# Shaping a minibinder for a pilus retraction motor protein

The target is a Cupriavidus protein annotated as a pilus retraction motor protein, possibly just one domain of it. Its binding site spans helices, strands and loops, mixing nonpolar and acidic side chains.

Target sequence: MNLLLDTHIALRALYDPGALSQAATALLQSLEHELLVSDASIWEVAIKHAKRPADIQAPPQEFHADLLAAGWTIAPISTAAVLGTHALPPIHGDPFDRLLIAQAQAQDLHLVSADQMIAQYQPALGTPERILVV

Starting 88-residue binder: MTEEKYREYIRLARELQRLEEERGSDSPEFKRAARELNRVAQSLAEAAGRSLSAEELLALIERIKDVAGVKNVLPAVFAVRKVLKEAQ

All structures and outcomes here are computed predictions, not experimental measurements. Each round mutates the working design, the best so far. Residues belong to the binder unless marked as the target's.

## Round 1: Ser25Ala, Arg39Lys, Phe78Arg, Lys85Ala

Q: Is this variant expected to bind worse?

A: Yes, far worse, with no reliable pose. Phe78, on helix 4, normally rests against target Ala13, Leu35, Ala70 and Trp72, probably a poor home for charge. The alanines also cannot replace polar links to target Asp16 and Glu34.

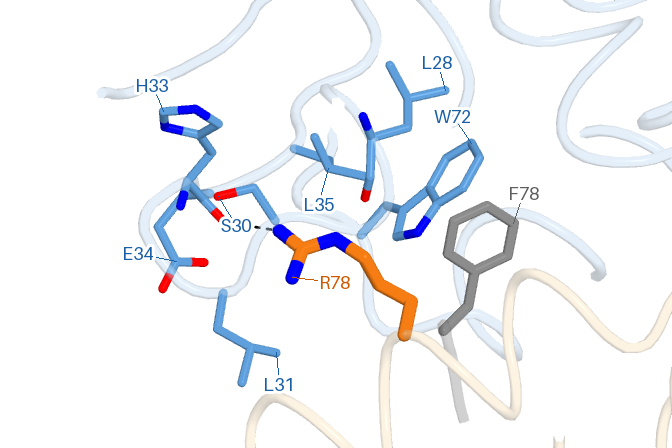
Phe78Arg near target Leu35 and Trp72, with the old side chain gray, the new orange and target residues blue. Dashes in these pictures mark polar contacts in a single prediction; a bond that most other predictions lack is treated as absent in the text.

## Round 2: Asn38Asp, Lys85Met

Q: Does modelled binding tighten or loosen?

A: It loosens sharply, leaving placement uncertain. Aspartate lacks the amide of Asn38, which hydrogen-bonds to the target's Leu14 backbone, and methionine cannot keep Lys85's salt bridge to target Glu34.

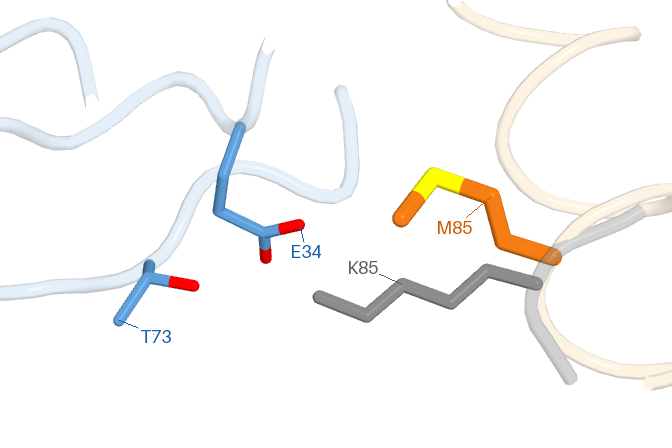
Lys85Met beside target Glu34 and Thr73.

## Round 3: Glu20Arg, Glu46Arg, Val70Pro

Q: Good idea or bad idea for binding?

A: Good idea: predicted affinity rises greatly, and this becomes the working design. On helix 1, Arg20 turns a like-charge pairing with target Asp16 into a salt bridge. Loop residue 70 trades packing against target Thr25 for a backbone hydrogen bond to target Gln29. Either could help; position 46 makes no lasting contact.

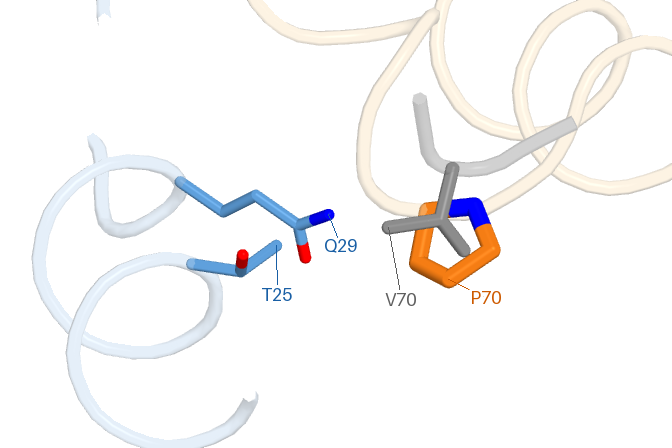
Val70Pro beside target Thr25 and Gln29.

## Round 4: Lys31Gln, Lys71Arg, Phe78His

Q: Could you tell me whether this variant gains or loses predicted affinity?

A: It loses a great deal. His78 hydrogen-bonds to target Trp72 but leaves target Ala13 and Leu35, perhaps being too polar for them. Positions 31 and 71 each lose a hydrogen bond to the target's backbone.

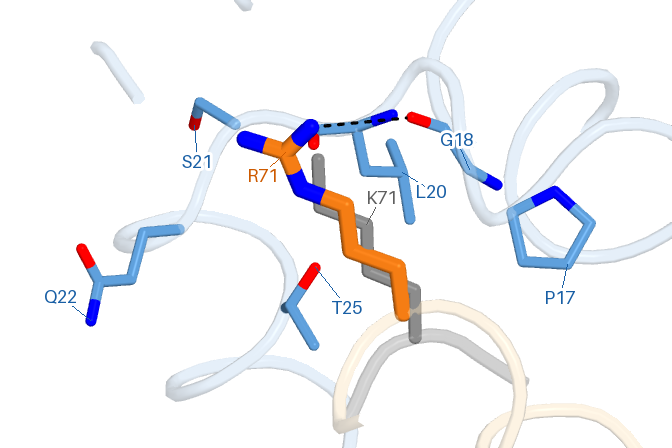
Lys71Arg near target Pro17, Gly18, Leu20 and Thr25.

## Round 5: Pro70Phe, Lys71Glu, Leu74Arg

Q: Should we expect worse binding?

A: Yes, much worse, and no dependable pose emerges. Leu74 ordinarily lies against target Leu28 and Gln29, where arginine may fit badly, though its two mutated neighbours could also be responsible.

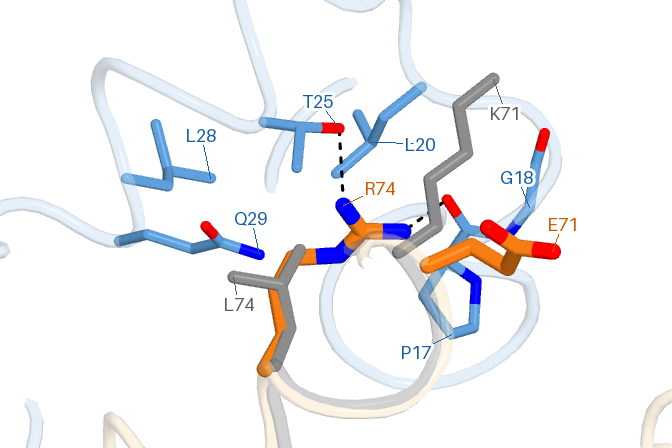
Leu74Arg and Lys71Glu near target Thr25, Leu28 and Gln29.

## Round 6: Arg35Glu, Leu58Met, Pro70Tyr, Lys82Arg

Q: Is predicted binding tightened or loosened?

A: Greatly loosened, by the look of it, with no settled pose. Arg35Glu replaces the positive partner of target Glu62 with a negative one, a plausible cause among four mutations.

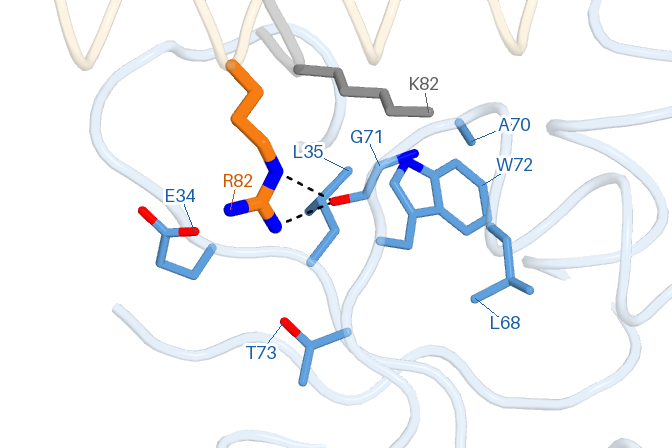
Lys82Arg near target Leu68, Ala70 and Gly71.

## Round 7: Ala34Met, Arg46Glu

Q: Is this pair a good idea for binding?

A: Yes, computed affinity rises, and both carry forward. On helix 2, Met34 keeps alanine's contact with target Tyr15 and also reaches target Pro17. That nonpolar contact may outweigh three hydrogen bonds lost elsewhere. Position 46 reverts, still without a steady partner.

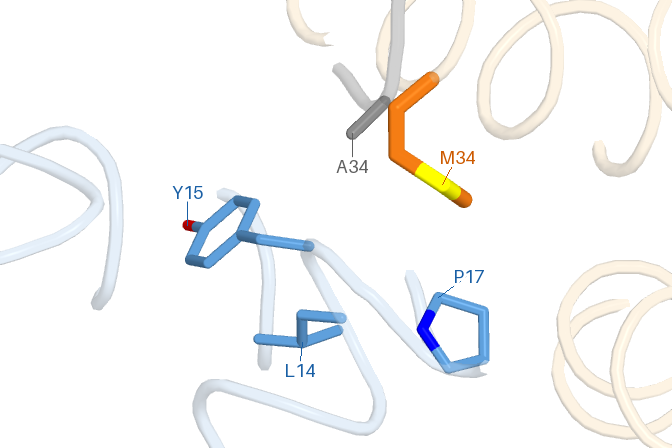
Ala34Met beside target Tyr15 and Pro17.

## Round 8: Leu74Pro, Val77Ala

Q: Does this variant gain or lose modelled affinity?

A: It loses heavily and cannot be placed reliably. Proline probably distorts helix 4, while alanine shortens a side chain that meets target Gln29.

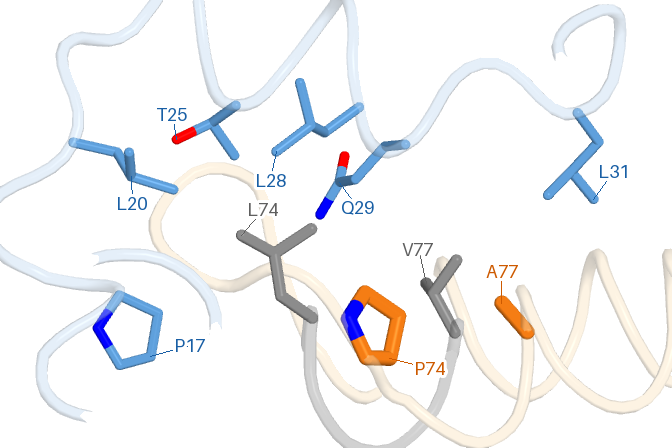
Leu74Pro and Val77Ala near target Leu28 and Gln29.

## Round 9: Arg35Lys, Phe78Leu

Q: Is this pair predicted to bind worse?

A: Yes, worse. Lys35 forms a salt bridge with target Glu62, but Leu78 retains only target Trp72 from phenylalanine's partners. This suggests the patch needs size as well as nonpolar character.

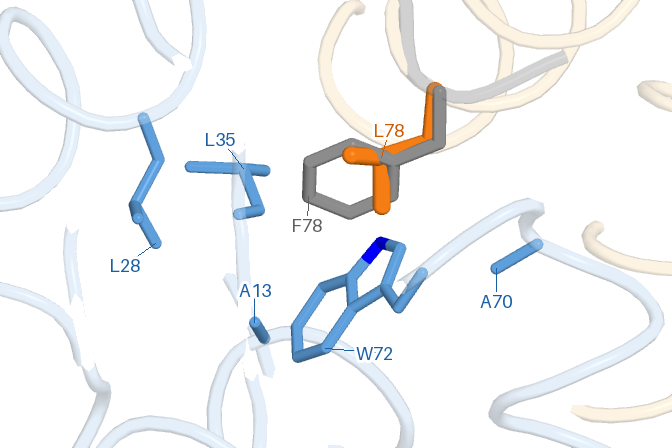
Phe78Leu among target Ala13, Leu35, Ala70 and Trp72.

## Round 10: Glu36Ala, Asn38Gln, Ala54Arg, Val73Ala

Q: Do these tighten or loosen computed binding?

A: They tighten it, and all join the working design. Gln38 keeps the bond to the target's Leu14 backbone, while Ala73 largely withdraws from target Gln29. Lys65 now meets that glutamine, and Arg35 gains a salt bridge to target Asp66. Positions 36 and 54 lack steady contacts, so the benefit may be indirect.

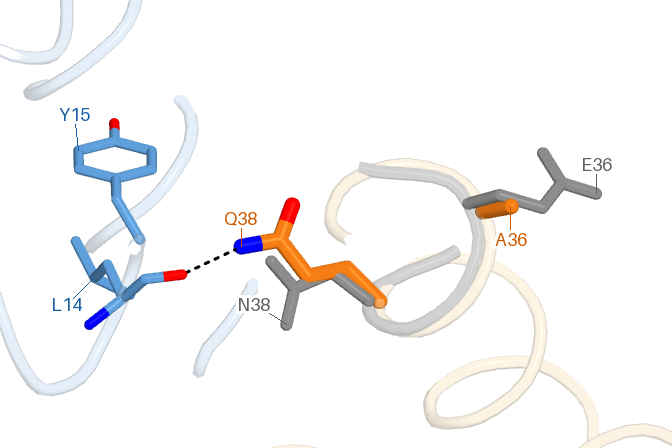
Asn38Gln and Glu36Ala, with target Leu14 and Tyr15.

## Round 11: Gln38Asn, Val40Ala, Lys65Met

Q: A good or bad move for binding?

A: Neither, really: predicted binding holds steady, so the working design stays. Asn38 and Met65 preserve contacts with target Leu14 and Gln29, and Ala40 has no steady partner. Arg35's bridge to target Asp66 disappears without evident cost.

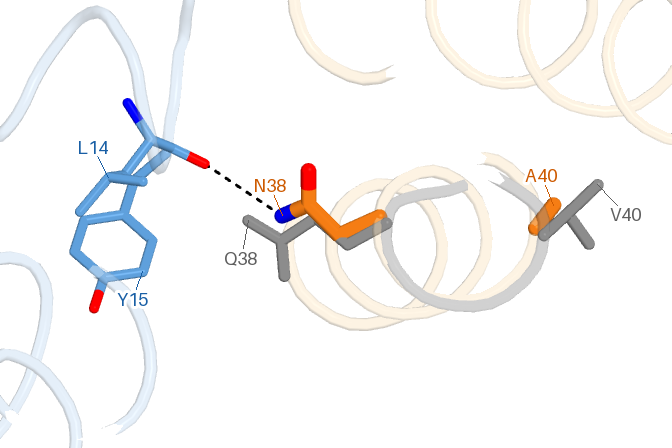
Gln38Asn and Val40Ala, with target Leu14 and Tyr15.

## Round 12: Arg20Gln, Arg81Ile

Q: Would you expect affinity to be gained or lost?

A: Neither is predicted, and the pair is set aside. Gln20 gives up the salt bridge to target Asp16. Ile81 still touches target Leu31 but loses hydrogen bonds to the target's Leu28 and Ser30 backbone. The contacts do not explain this tolerance.

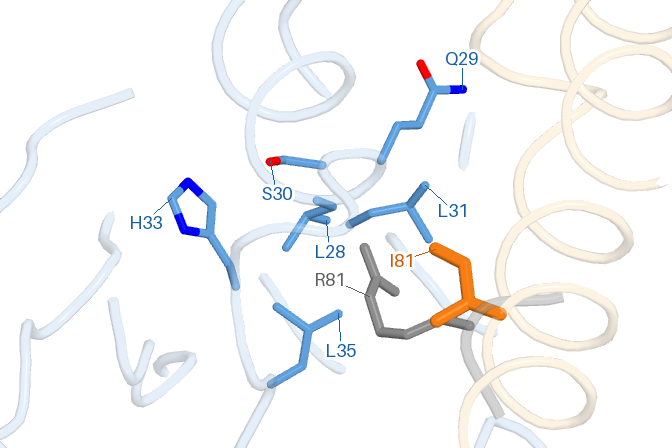
Arg81Ile near target Leu28, Ser30 and Leu31.

## Round 13: Arg20Val, Phe30Leu

Q: Will modelled binding be worse?

A: Yes, far worse. Both positions lose contact with target Asp16, and Ser25 stops packing against it. Since round 12 tolerates losing Arg20, suspicion falls on Phe30Leu, though valine itself may contribute.

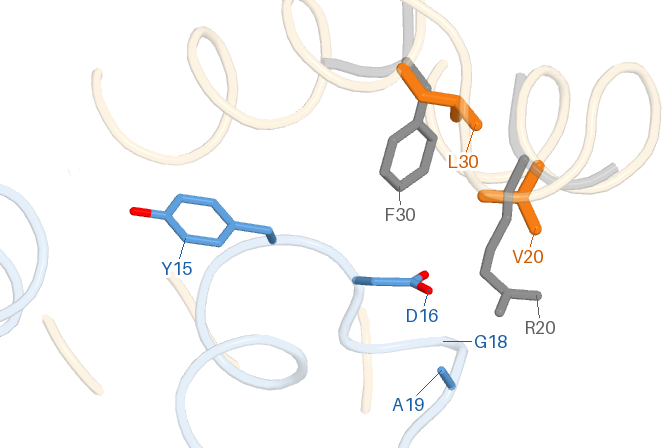
Arg20Val and Phe30Leu near target Asp16 and Gly18.

## Round 14: Gln38Leu, Lys82Asn

Q: Is binding predicted to tighten or loosen?

A: Seemingly neither, so the working design stands. Leu38 exchanges its hydrogen bond for packing against target Tyr15, perhaps an even trade. Asn82 keeps contact with target Gly71 and adds target Ala69.

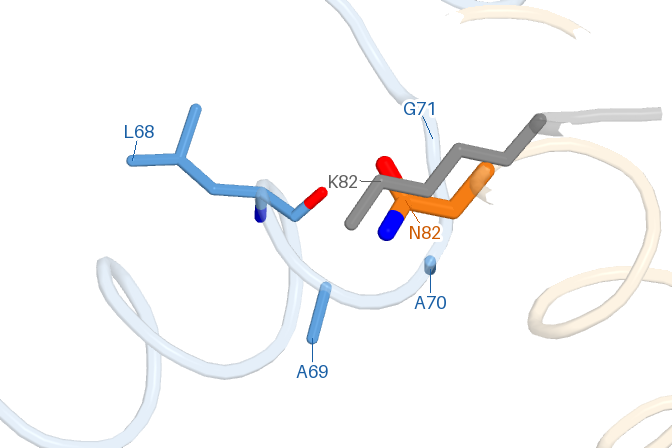
Lys82Asn beside target Ala69 and Gly71.

## Round 15: Lys65Gln, Ala73Tyr, Leu74Ala, Lys82Tyr

Q: Good idea or bad idea?

A: Bad idea; predicted binding drops steeply. Both tyrosines add contacts, but Ala74 exchanges target Thr25, Leu28 and Gln29 for target Pro17 alone, and Gln65 only grazes the surface. The additions apparently cannot offset the losses.

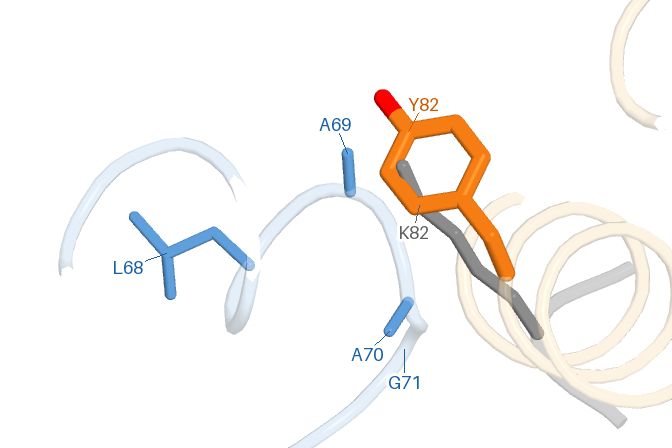
Lys82Tyr beside target Leu68, Ala69 and Gly71.

## Round 16: Arg20Ile, Leu74Arg

Q: Could you say whether computed affinity rises or falls?

A: It falls a long way, without a trustworthy pose. Isoleucine cannot form a salt bridge with target Asp16, but given round 12, the likelier problem is putting a charge where Leu74 packs.

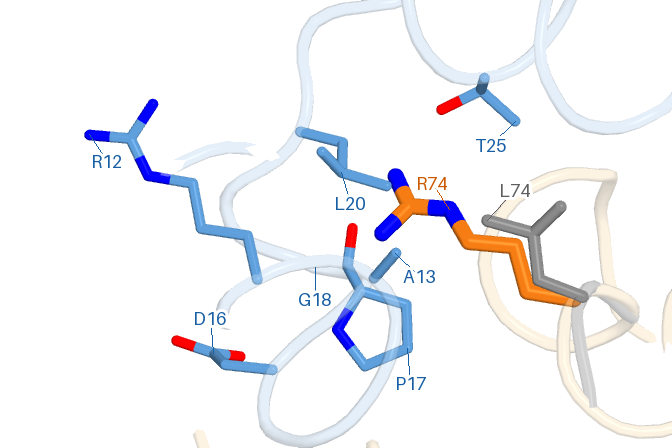
Leu74Arg laid onto the earlier design's pose, near target Arg12, Pro17 and Thr25.

## Round 17: Gln38Val, Lys65Tyr, Lys71Tyr, Leu74Glu

Q: Is worse binding expected here?

A: Yes, far worse, with placement unresolved. Negative charge may suit position 74 no better than positive, although the other mutations also alter interface residues.

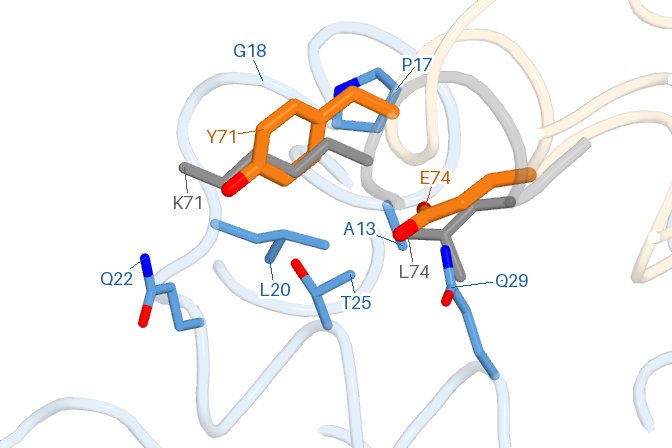
Lys71Tyr and Leu74Glu near target Pro17, Thr25 and Gln29.

## Round 18: Phe30Gln, Lys71Arg

Q: Does this pair tighten or loosen modelled binding?

A: It loosens it. Arg71 preserves lysine's contacts, whereas Gln30 merely brushes target Tyr15 and Asp16, and Arg20's salt bridge disappears. Phe30's ring may help organise this corner.

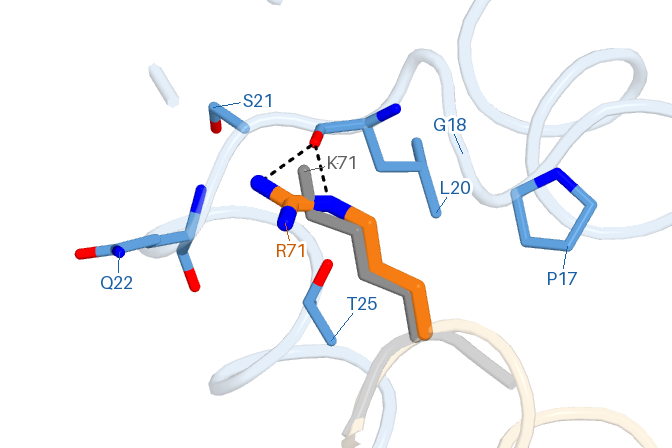
Lys71Arg beside target Pro17, Gly18, Leu20 and Thr25.

## Round 19: Met34Ile, Ser51Glu, Ala59Gln, Lys65Met

Q: Are these good or bad for binding?

A: Neither: predicted affinity is about level, and they are not kept. Ile34 still covers target Tyr15 and Pro17, and Met65 still meets target Gln29, suggesting adequate substitutes. Positions 51 and 59 have no regular partners.

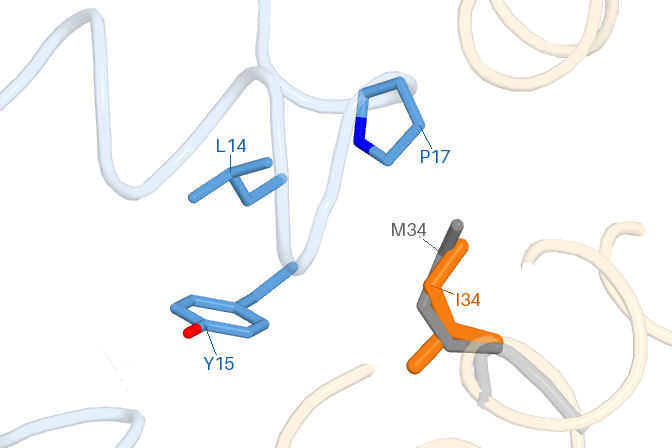
Met34Ile beside target Tyr15 and Pro17.

## The resulting design

The best design comes from round 10 and is predicted to bind far better than the start, with a confidently modelled interface. It carries Glu20Arg, Ala34Met, Glu36Ala, Asn38Gln, Ala54Arg, Val70Pro and Val73Ala.

Final sequence: MTEEKYREYIRLARELQRLREERGSDSPEFKRAMRALQRVAQSLAEAAGRSLSREELLALIERIKDVAGPKNALPAVFAVRKVLKEAQ

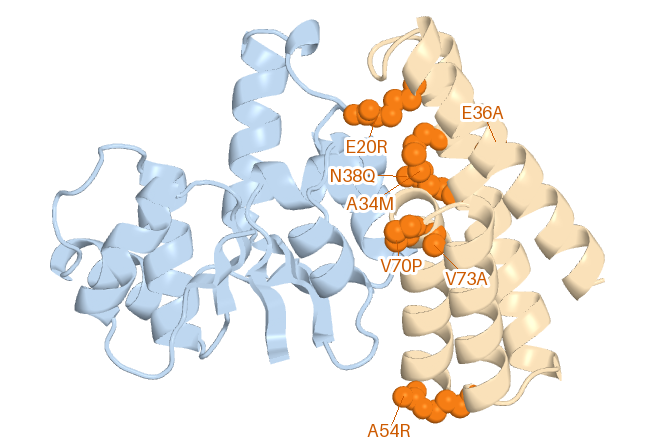
The final complex, with the target pale blue, the binder pale orange and side chains differing from the start as orange spheres.

## What this target wants

Every round combines mutations, so individual preferences are inferred. The predictions favor nonpolar anchors on helix 4: Phe78 against target Ala13, Leu35, Ala70 and Trp72, and Leu74 against target Thr25, Leu28 and Gln29. They also favor Phe30 beside target Asp16, and methionine or isoleucine at 34 over target Tyr15 and Pro17.

Around these, they favor arginine or glutamine at 20, a positive residue at 35 facing target Glu62, and Pro70 in the loop. Positions 38, 65, 81 and 82 accept some substitutions. They argue against acids facing the target's acids, replacing the phenylalanines at 30 or 78, and putting charge, proline or alanine at 74.